The starting design is a 67-residue helical minibinder, modelled against an archaeal DNA polymerase sliding clamp, a protein that encircles DNA and holds polymerases on it.

Target sequence: MELVAANAKEFKQAIEAIVNLVDEGTFEVSSKGLHLRAMDPSQIAMVDFLLPKEAFATFDATEEITSLGINIVDFSKILARARSDEKLSISLEEKANKFVLEFNGKSKRSFKIPLIEISASAPREPKISFDATIKIKGGSLREMLKDAGLLSSHVVLQAHESEFVVEAHGDSGDLKIEAKSGGESVEEVKATTKSRAMFPFEYLDDITRACPDDQAATIELKSDSPIKVSYLVNQAKLSYYLAPRVEQA

Starting design: NRIRTPEEIAAARIEVRALLDYIIEGIAKGDDKDSLRKVLAVTARIARENGLKEFYSAIFLARSFLQ

This is the structural model for those sequences.
């Protein structure tokens, strides 16, 4: 197996999206590309990451699925050493059970980290029939969340007709942001019915952190149901699910 | 909703964590959904009876996988 990313820094950025939510997980290398689905440690959020094989300069893998248990924190730390104009080669040293990362640029630098055993596999996506979709650039979304996070540990997200609403209520005050479809803040809002749910701010902050400022994120809502947030980081497709705050089990 | 001792609550917290791990692993492995739903119902009851509100969202998400 050998995978070559033409731009090591872009690859790093894609992996950083995962590490914002999870510390370890199983990457699957197959004919589709590099794929991971994982739950956060509290099991209230899930990430689905896909970097398609077409995103690689070289994608030399067997027809069989190769499963790689990886400490993503360690992986991300090594990727943080990526330099401009470096390529990244990813391979296995099978006899030693090692994951080999090689930066190729002005010099050649090789890192080897152990593959780990991970008992949890990737769960399939929850089946949710969402009632609303919001398209919003990552920068705008993070600014709304930053405002809400000043006031509360929980944020209410709502879509109704053609309007996206962000609310926060705390001891220091209340926030309400109203953004119309096609306005300066939100590109599109479509809601078949009013959709409203409350989510922990820290998780919303984590799952939106990697979305580039100019990249449109898609938010899918249903009242009192998990939210889906999806966006691209370069060529990587990221989808997150986050459970709402619930008062009963 | 009888009053629980701190020791009972701590034990229940450990049990609910283990049950949720079992359920999520089972979902990912494709274990029988009806069996996992039964385990989840027990998990929810233990969490409710011991006031372990920190698990309610995780139980909710697990249920969404089993729909």
């Amino acid at each position: 197996m050998e995978l070559v990313a033409a731009n090591a820094k872009e690859f790093k950025q894609a992996i950083e999206a995962i590490v914002n939510l999870v510390d370890e997980g199983t990457f699957e290398v197959s004919s589709k590309g590099l794929h991971l689905r994982a739950m956060d440690p509290s099991q209230i959020a899930m990430v689905d990451f896909l970097l398609p094989k077409e995103a690689f300069a070289t994608f030399d893998a067997t027809e069989e699925i190769t499963s790689l248990g990886i400490n993503i924190v360690d992986f991300s730390k090594i990727l943080a050493r990526a330099r401009s104009d470096e390529k990244l080669s990813i391979s296995l040293e099978e006899k030693a059970n090692k994951f080999v990362l090689e930066f190729n640029g002005k010099s050649k630098r090789s890192f080897k980290i152990p593959l780990i055993e991970i008992s949890a596999s990737a769960p399939r996506e929850p089946k949710i029939s969402f009632d609303a979709t919001i398209k919003i650039k990552g920068g705008s979304l993070r600014e709304m969340l930053k405002d809400a996070g000043l006031l509360s540990s929980h944020v209410v997200l709502q879509a109704h007709e053609s309007e996206f609403v962000v609310e926060a209520h705390g001891d220091s005050g209340d926030l309400k942001i109203e953004a119309k479809s096609g306005g300066e803040s939100v590109e599109e809002v479509k809601a078949t019915t009013k959709s409203r749910a409350m989510f922990p701010f820290e998780y919303l902050d984590d799952i939106t952190r990697a979305c580039p400022d100019d990249q449109a994120a898609t938010i899918e809502l249903k009242s009192d149901s998990p939210i889906k947030v999806s966006y691209l980081v370069n060529q990587a497709k990221l989808s997150y699910y986050l459970a709402p705050r619930v008062e009963q089990a | 909703n009888r009053i629980r001792t701190p020791e009972e609550i701590a034990a229940a917290r450990i049990e609910v964590r283990a049950l949720l791990d079992y359920i999520i692993e089972g979902i990912a492995k494709g274990d029988d959904k009806d069996s996992l739903r039964k385990v989840l119902a027990v998990t929810a009851r233990i969490a409710r009876e011991n006031g372990l509100k920190e698990f309610y969202s995780a139980i909710f998400l697990a249920r969404s996988f089993l729909q």

The binder sits mostly on loops of the clamp. Its first helix lies against target M39, Q43, S121 and P123, and its second approaches the C-terminal A249. Its third runs across target residues 43 to 46, P226 and the tail from P244 onward, and also reaches the loop around P126. All structures and outcomes here are computed, with each verdict resting on how a predicted interface is rated and none on an experiment.

The first variant carries D34E, in the binder's second helix, where the aspartate has no steady contact with the target. Predicted affinity is essentially unchanged, and the starting design remains the best so far. The glutamate finds no partner either, as might be expected when an acid away from the interface is merely lengthened.

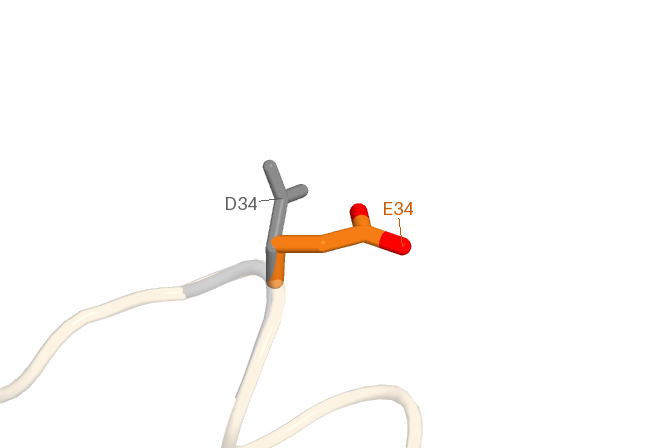
D34E is shown with no target residue near enough to draw; in all close-ups the old side chain is gray, the new one orange and target residues blue. Only one of the repeated predictions is pictured each time, with dashes for its possible hydrogen bonds; the description keeps to bonds found in a majority of the models.

F60V replaces a third-helix phenylalanine that rests on target S225, P226, P244 and V246. The result is a predicted gain, and this variant becomes the best design so far. Valine gives up S225 but keeps the prolines and V246, while binder S64 now reaches target I128. A compact hydrophobic group seems sufficient here, and removing the ring may let the helix settle more closely.

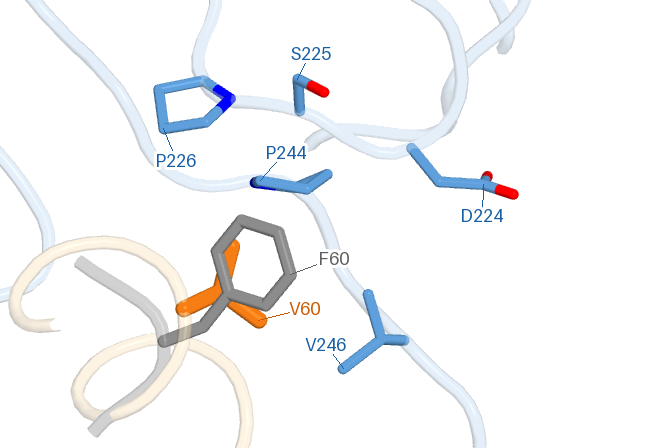
F60V is shown with target D224, S225, P226, P244 and V246.

On this new background, A28W alters a first-helix alanine that touches target P123. By the model, the variant is far less likely to bind, and it is set aside. It cannot be placed on the clamp with confidence. The helix probably passes too close to the target loop to admit an indole ring.

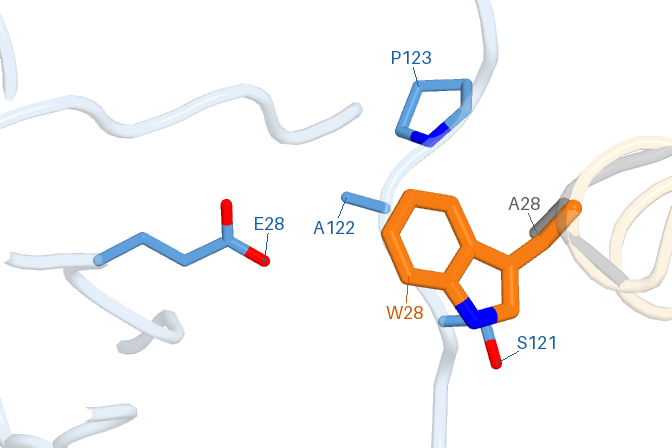
A28W is shown with target E28, S121, A122 and P123.

V60A shortens the valine that lies against target P226, P244 and V246. Predicted affinity falls sharply, so valine stays. No reliable arrangement of the complex emerges. Since both phenylalanine and valine can cover this nonpolar patch, a lone methyl group is presumably too small, and the earlier gain does not mean that smaller is always better.

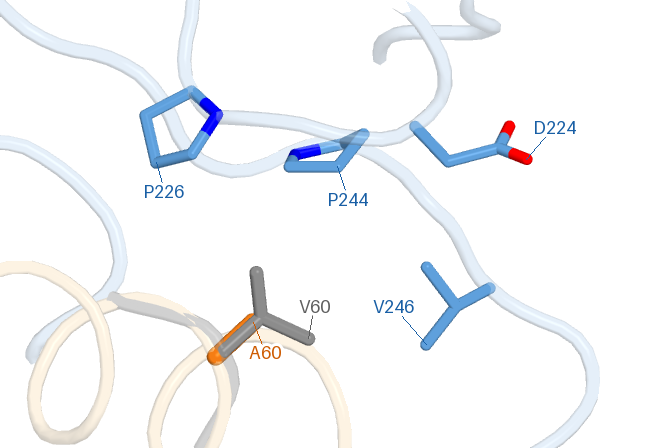
V60A, laid onto the earlier design's pose, is shown with target D224, P226, P244 and V246.

In the second helix, R48M replaces an arginine that only grazes target A249. The model finds no appreciable difference, and the substitution is not kept. Methionine does settle against A249, but a small contact with the very end of the target chain apparently adds little.

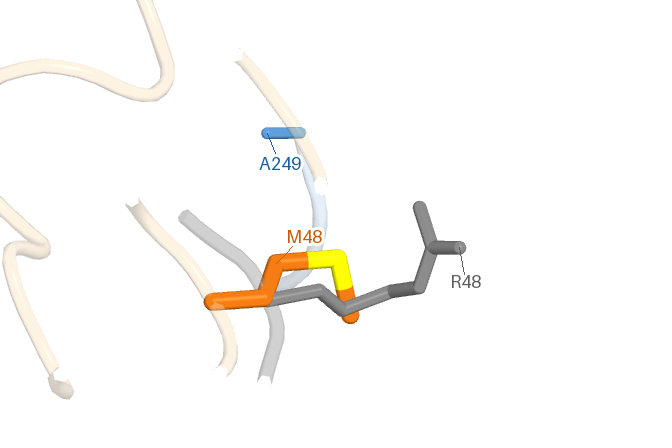
R48M is shown with target A249.

L61N changes a third-helix leucine that nestles among target M39, I44, A45 and P226. It is predicted to destabilize the complex severely, and is dropped. The model offers no dependable pose. Asparagine is close to leucine in size, so the likely problem is polarity: an amide would shed its water to enter a hydrophobic pocket with few hydrogen-bond partners.

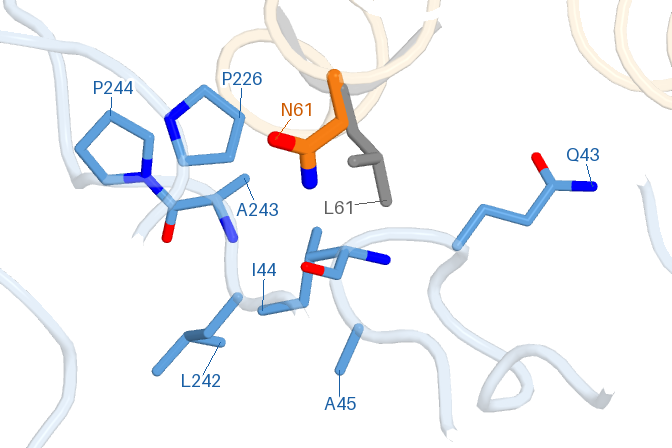
L61N, laid onto the earlier design's pose, is shown with target Q43, I44, A45, P226, L242, A243 and P244.

Near the start of the same helix, Y56W replaces the tyrosine lying along target E247, Q248 and A249. This brings a predicted loss, and tyrosine is retained. Tryptophan contacts V246 instead, while binder I59 loses target A249 and binder V60 loses target V246. The broader ring appears to shift the clamp's tail away from its other partners on the helix.

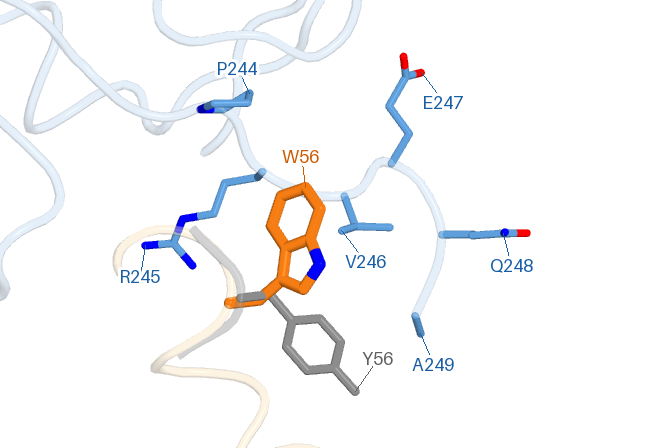
Y56W is shown with target residues P244 through A249.

The next variant, A58L, enlarges a third-helix alanine that sits against target Q43. Predicted affinity drops steeply, and the best design so far is unchanged. With no trustworthy pose to inspect, the cause can only be inferred, but leucine may crowd the loop bearing Q43 and hold the helix off the surface.

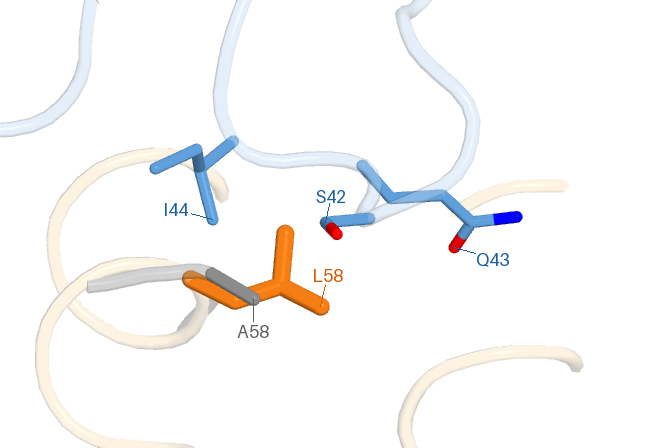
A58L is shown with target S42, Q43 and I44.

I27K puts a lysine in place of the first-helix isoleucine that leans on target P123. The variant is less likely to bind, by the model, and is not carried forward. Lysine makes no lasting contact, and the interface rearranges. Binder I24 gains a backbone-to-backbone hydrogen bond with target R124, and binder E25 touches target S121 and hydrogen-bonds to its backbone. Meanwhile, binder A28 loses target P123, and binder Y56 loses target E247 and Q248. The new polar contacts seem not to repay the lost packing.

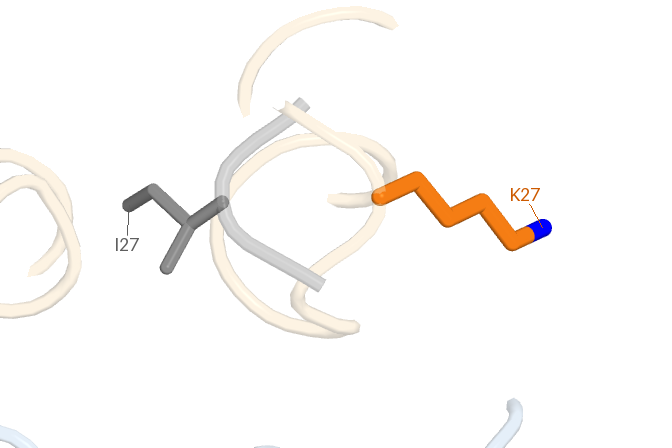
I27K is shown with the old binder laid onto the new pose and no target residue near enough to draw.

A44I alters a second-helix alanine that just brushes target A249. Predicted affinity falls, so alanine stays. Isoleucine has no steady contact with the target, and the contacts do not explain the loss. The bulkier, branched side chain could be disturbing the binder's own helices.

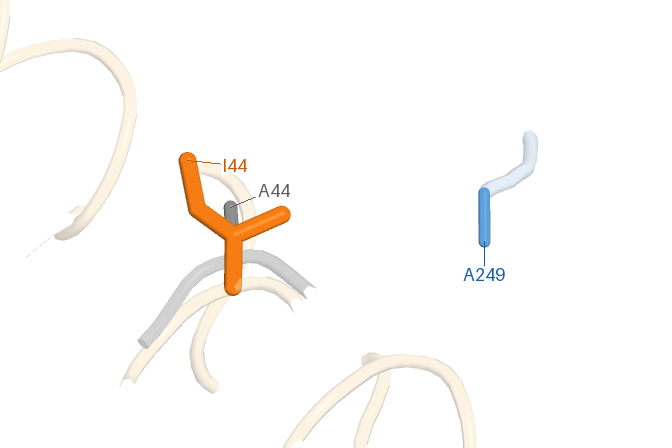
A44I is shown with target A249.

L61F returns to the binder leucine set among target M39, I44, A45 and P226. The substitution is predicted to stabilize the complex, and it joins F60V in the best design so far. Phenylalanine keeps the leucine's partners and extends to target M46, Y241 and A243, although binder V60 lets go of target P226 and binder F65 of target M39. The pocket seems to have room that leucine leaves empty, and a larger nonpolar side chain can fill it without the penalty suspected for asparagine.

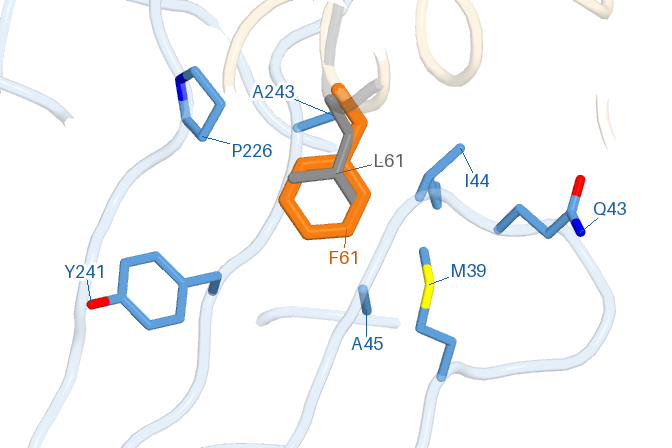
L61F is shown with target M39, Q43, I44, A45, P226, Y241 and A243.

With both substitutions in place, Y56I replaces the tyrosine that follows target E247, Q248 and A249. The outcome is a predicted loss, and the variant is discarded. Isoleucine makes only glancing contact with V246. Binder I59 and V60 again lose target A249 and V246, respectively, and binder R63 loses a hydrogen bond to the backbone of A249. Taken with the tryptophan result, this suggests that the tail depends on tyrosine's particular shape and reach, which neither hydrophobicity nor aromatic character alone supplies.

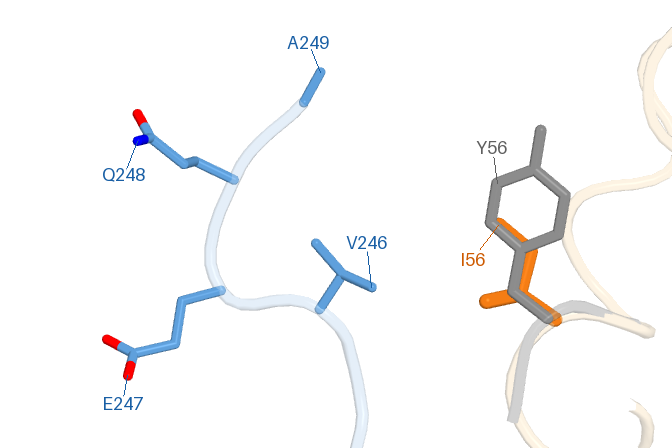
Y56I is shown with target V246, E247, Q248 and A249.

F61K replaces the binder ring lodged among target M39, I44, A45, M46, P226, Y241 and A243. The predicted loss is large, and phenylalanine is kept. The binder no longer has a well-defined placement. Lysine is long enough to enter the pocket but would probably bury an unpaired charge, which agrees with the poor showing of asparagine here.

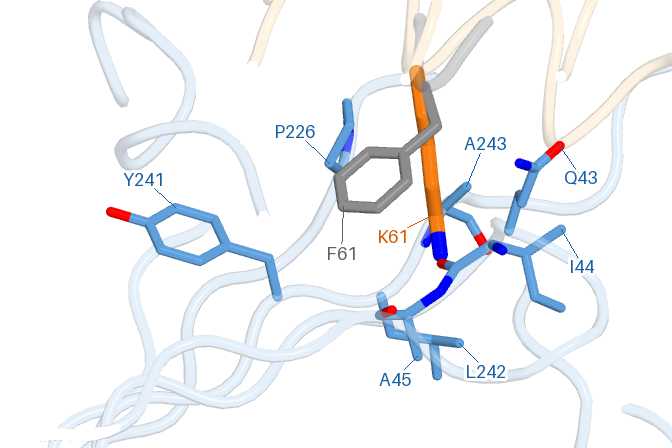
F61K, laid onto the earlier design's pose, is shown with target Q43, I44, A45, P226, Y241, L242 and A243.

One turn along the helix, S64N changes a serine that touches target I128 and P226. By the model, binding becomes much less likely, so serine remains. The variant yields no convincing pose. Serine appears to occupy a narrow gap between nonpolar residues, where a larger amide would be both cramped and poorly solvated.

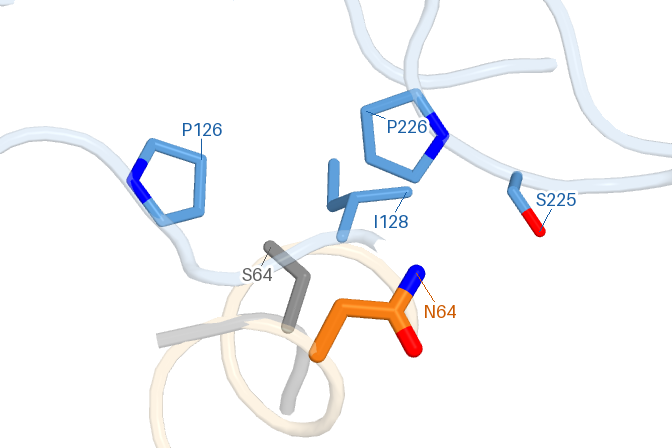
S64N, laid onto the earlier design's pose, is shown with target P126, I128, S225 and P226.

S57F replaces another third-helix serine, which rests on target I44 and hydrogen-bonds to the backbone of P244. It is predicted to destabilize the complex greatly and is not adopted. The position of the binder becomes uncertain. Phenylalanine removes the hydroxyl and adds considerable bulk, and either change could be responsible.

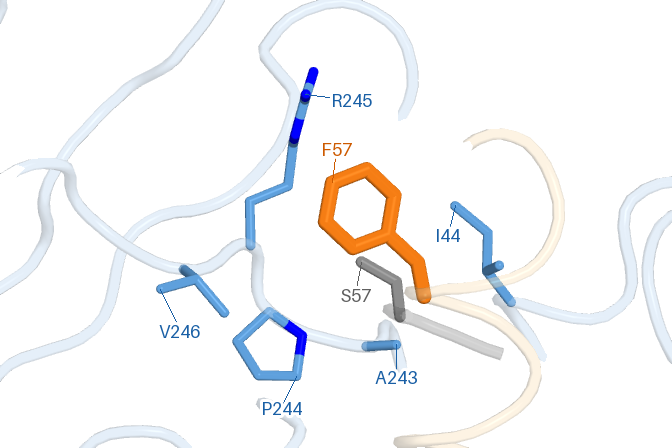
S57F is shown with target I44, A243, P244, R245 and V246.

In the first helix, I24M alters an isoleucine that bridges target M39 and P123. Predicted affinity holds about level, and isoleucine is retained. Methionine keeps those partners and adds Q43, which binder F61 now touches too. Either hydrophobic side chain seems to cover the site adequately, and the extra contacts bring no evident benefit.

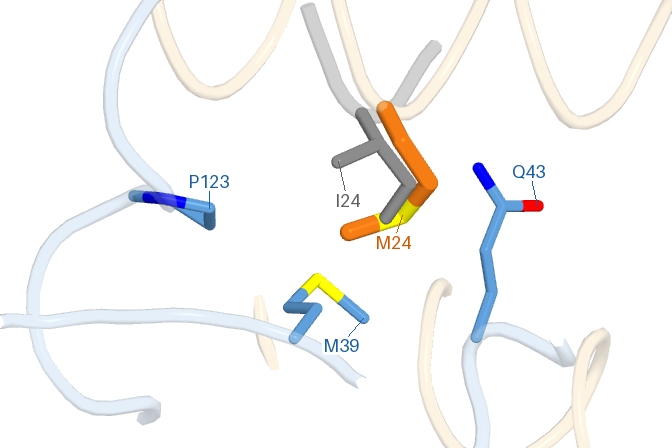
I24M is shown with target M39, Q43 and P123.

The best design overall therefore carries F60V and L61F. Its interface is confidently modelled, and it is predicted to be far more likely to bind than the starting design.

Final design: NRIRTPEEIAAARIEVRALLDYIIEGIAKGDDKDSLRKVLAVTARIARENGLKEFYSAIVFARSFLQ

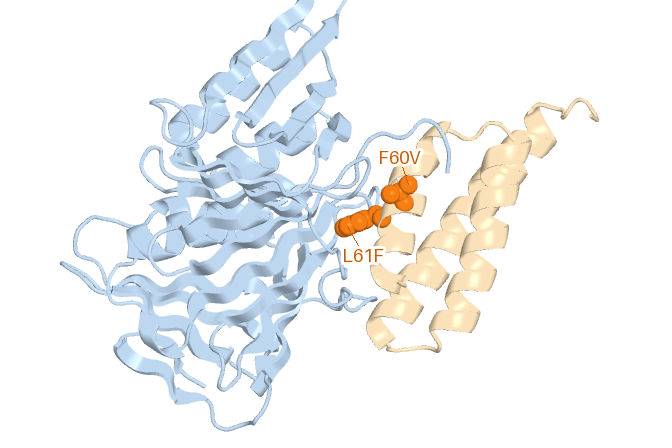
The final complex is shown with the target pale blue, the binder pale orange and the substituted side chains, V60 and F61, as orange spheres.

The predictions favor a binder anchored by its third helix. Binder position 61 needs a large hydrophobic group, best phenylalanine among those tried, for the pocket lined by target M39, I44, A45, M46, P226, Y241 and A243. Beside it, position 60 does best with a medium-sized one, valine, against target P244 and V246. Tyrosine is preferred at binder position 56, where it works with I59 and R63 to hold the clamp's tail. On the first helix, the model favors isoleucine at 27 against target P123 and accepts isoleucine or methionine at 24. The hydrogen bond from binder D21 to target Q43 and the packing of binder F65 around target P123 and P126 persist in the final design, though neither position was varied.

The model also favors keeping close-fitting binder residues small, with alanine at 28 and 58 and serine at 57 and 64, where S57 supplies a hydrogen bond to the target backbone. It argues against bulk at these sites or at 44, polar or charged groups at 61, lysine at 27 and trimming 60 to alanine. The peripheral substitutions at 34 and 48 make little predicted difference, so an added contact is not in itself a sign of a better design.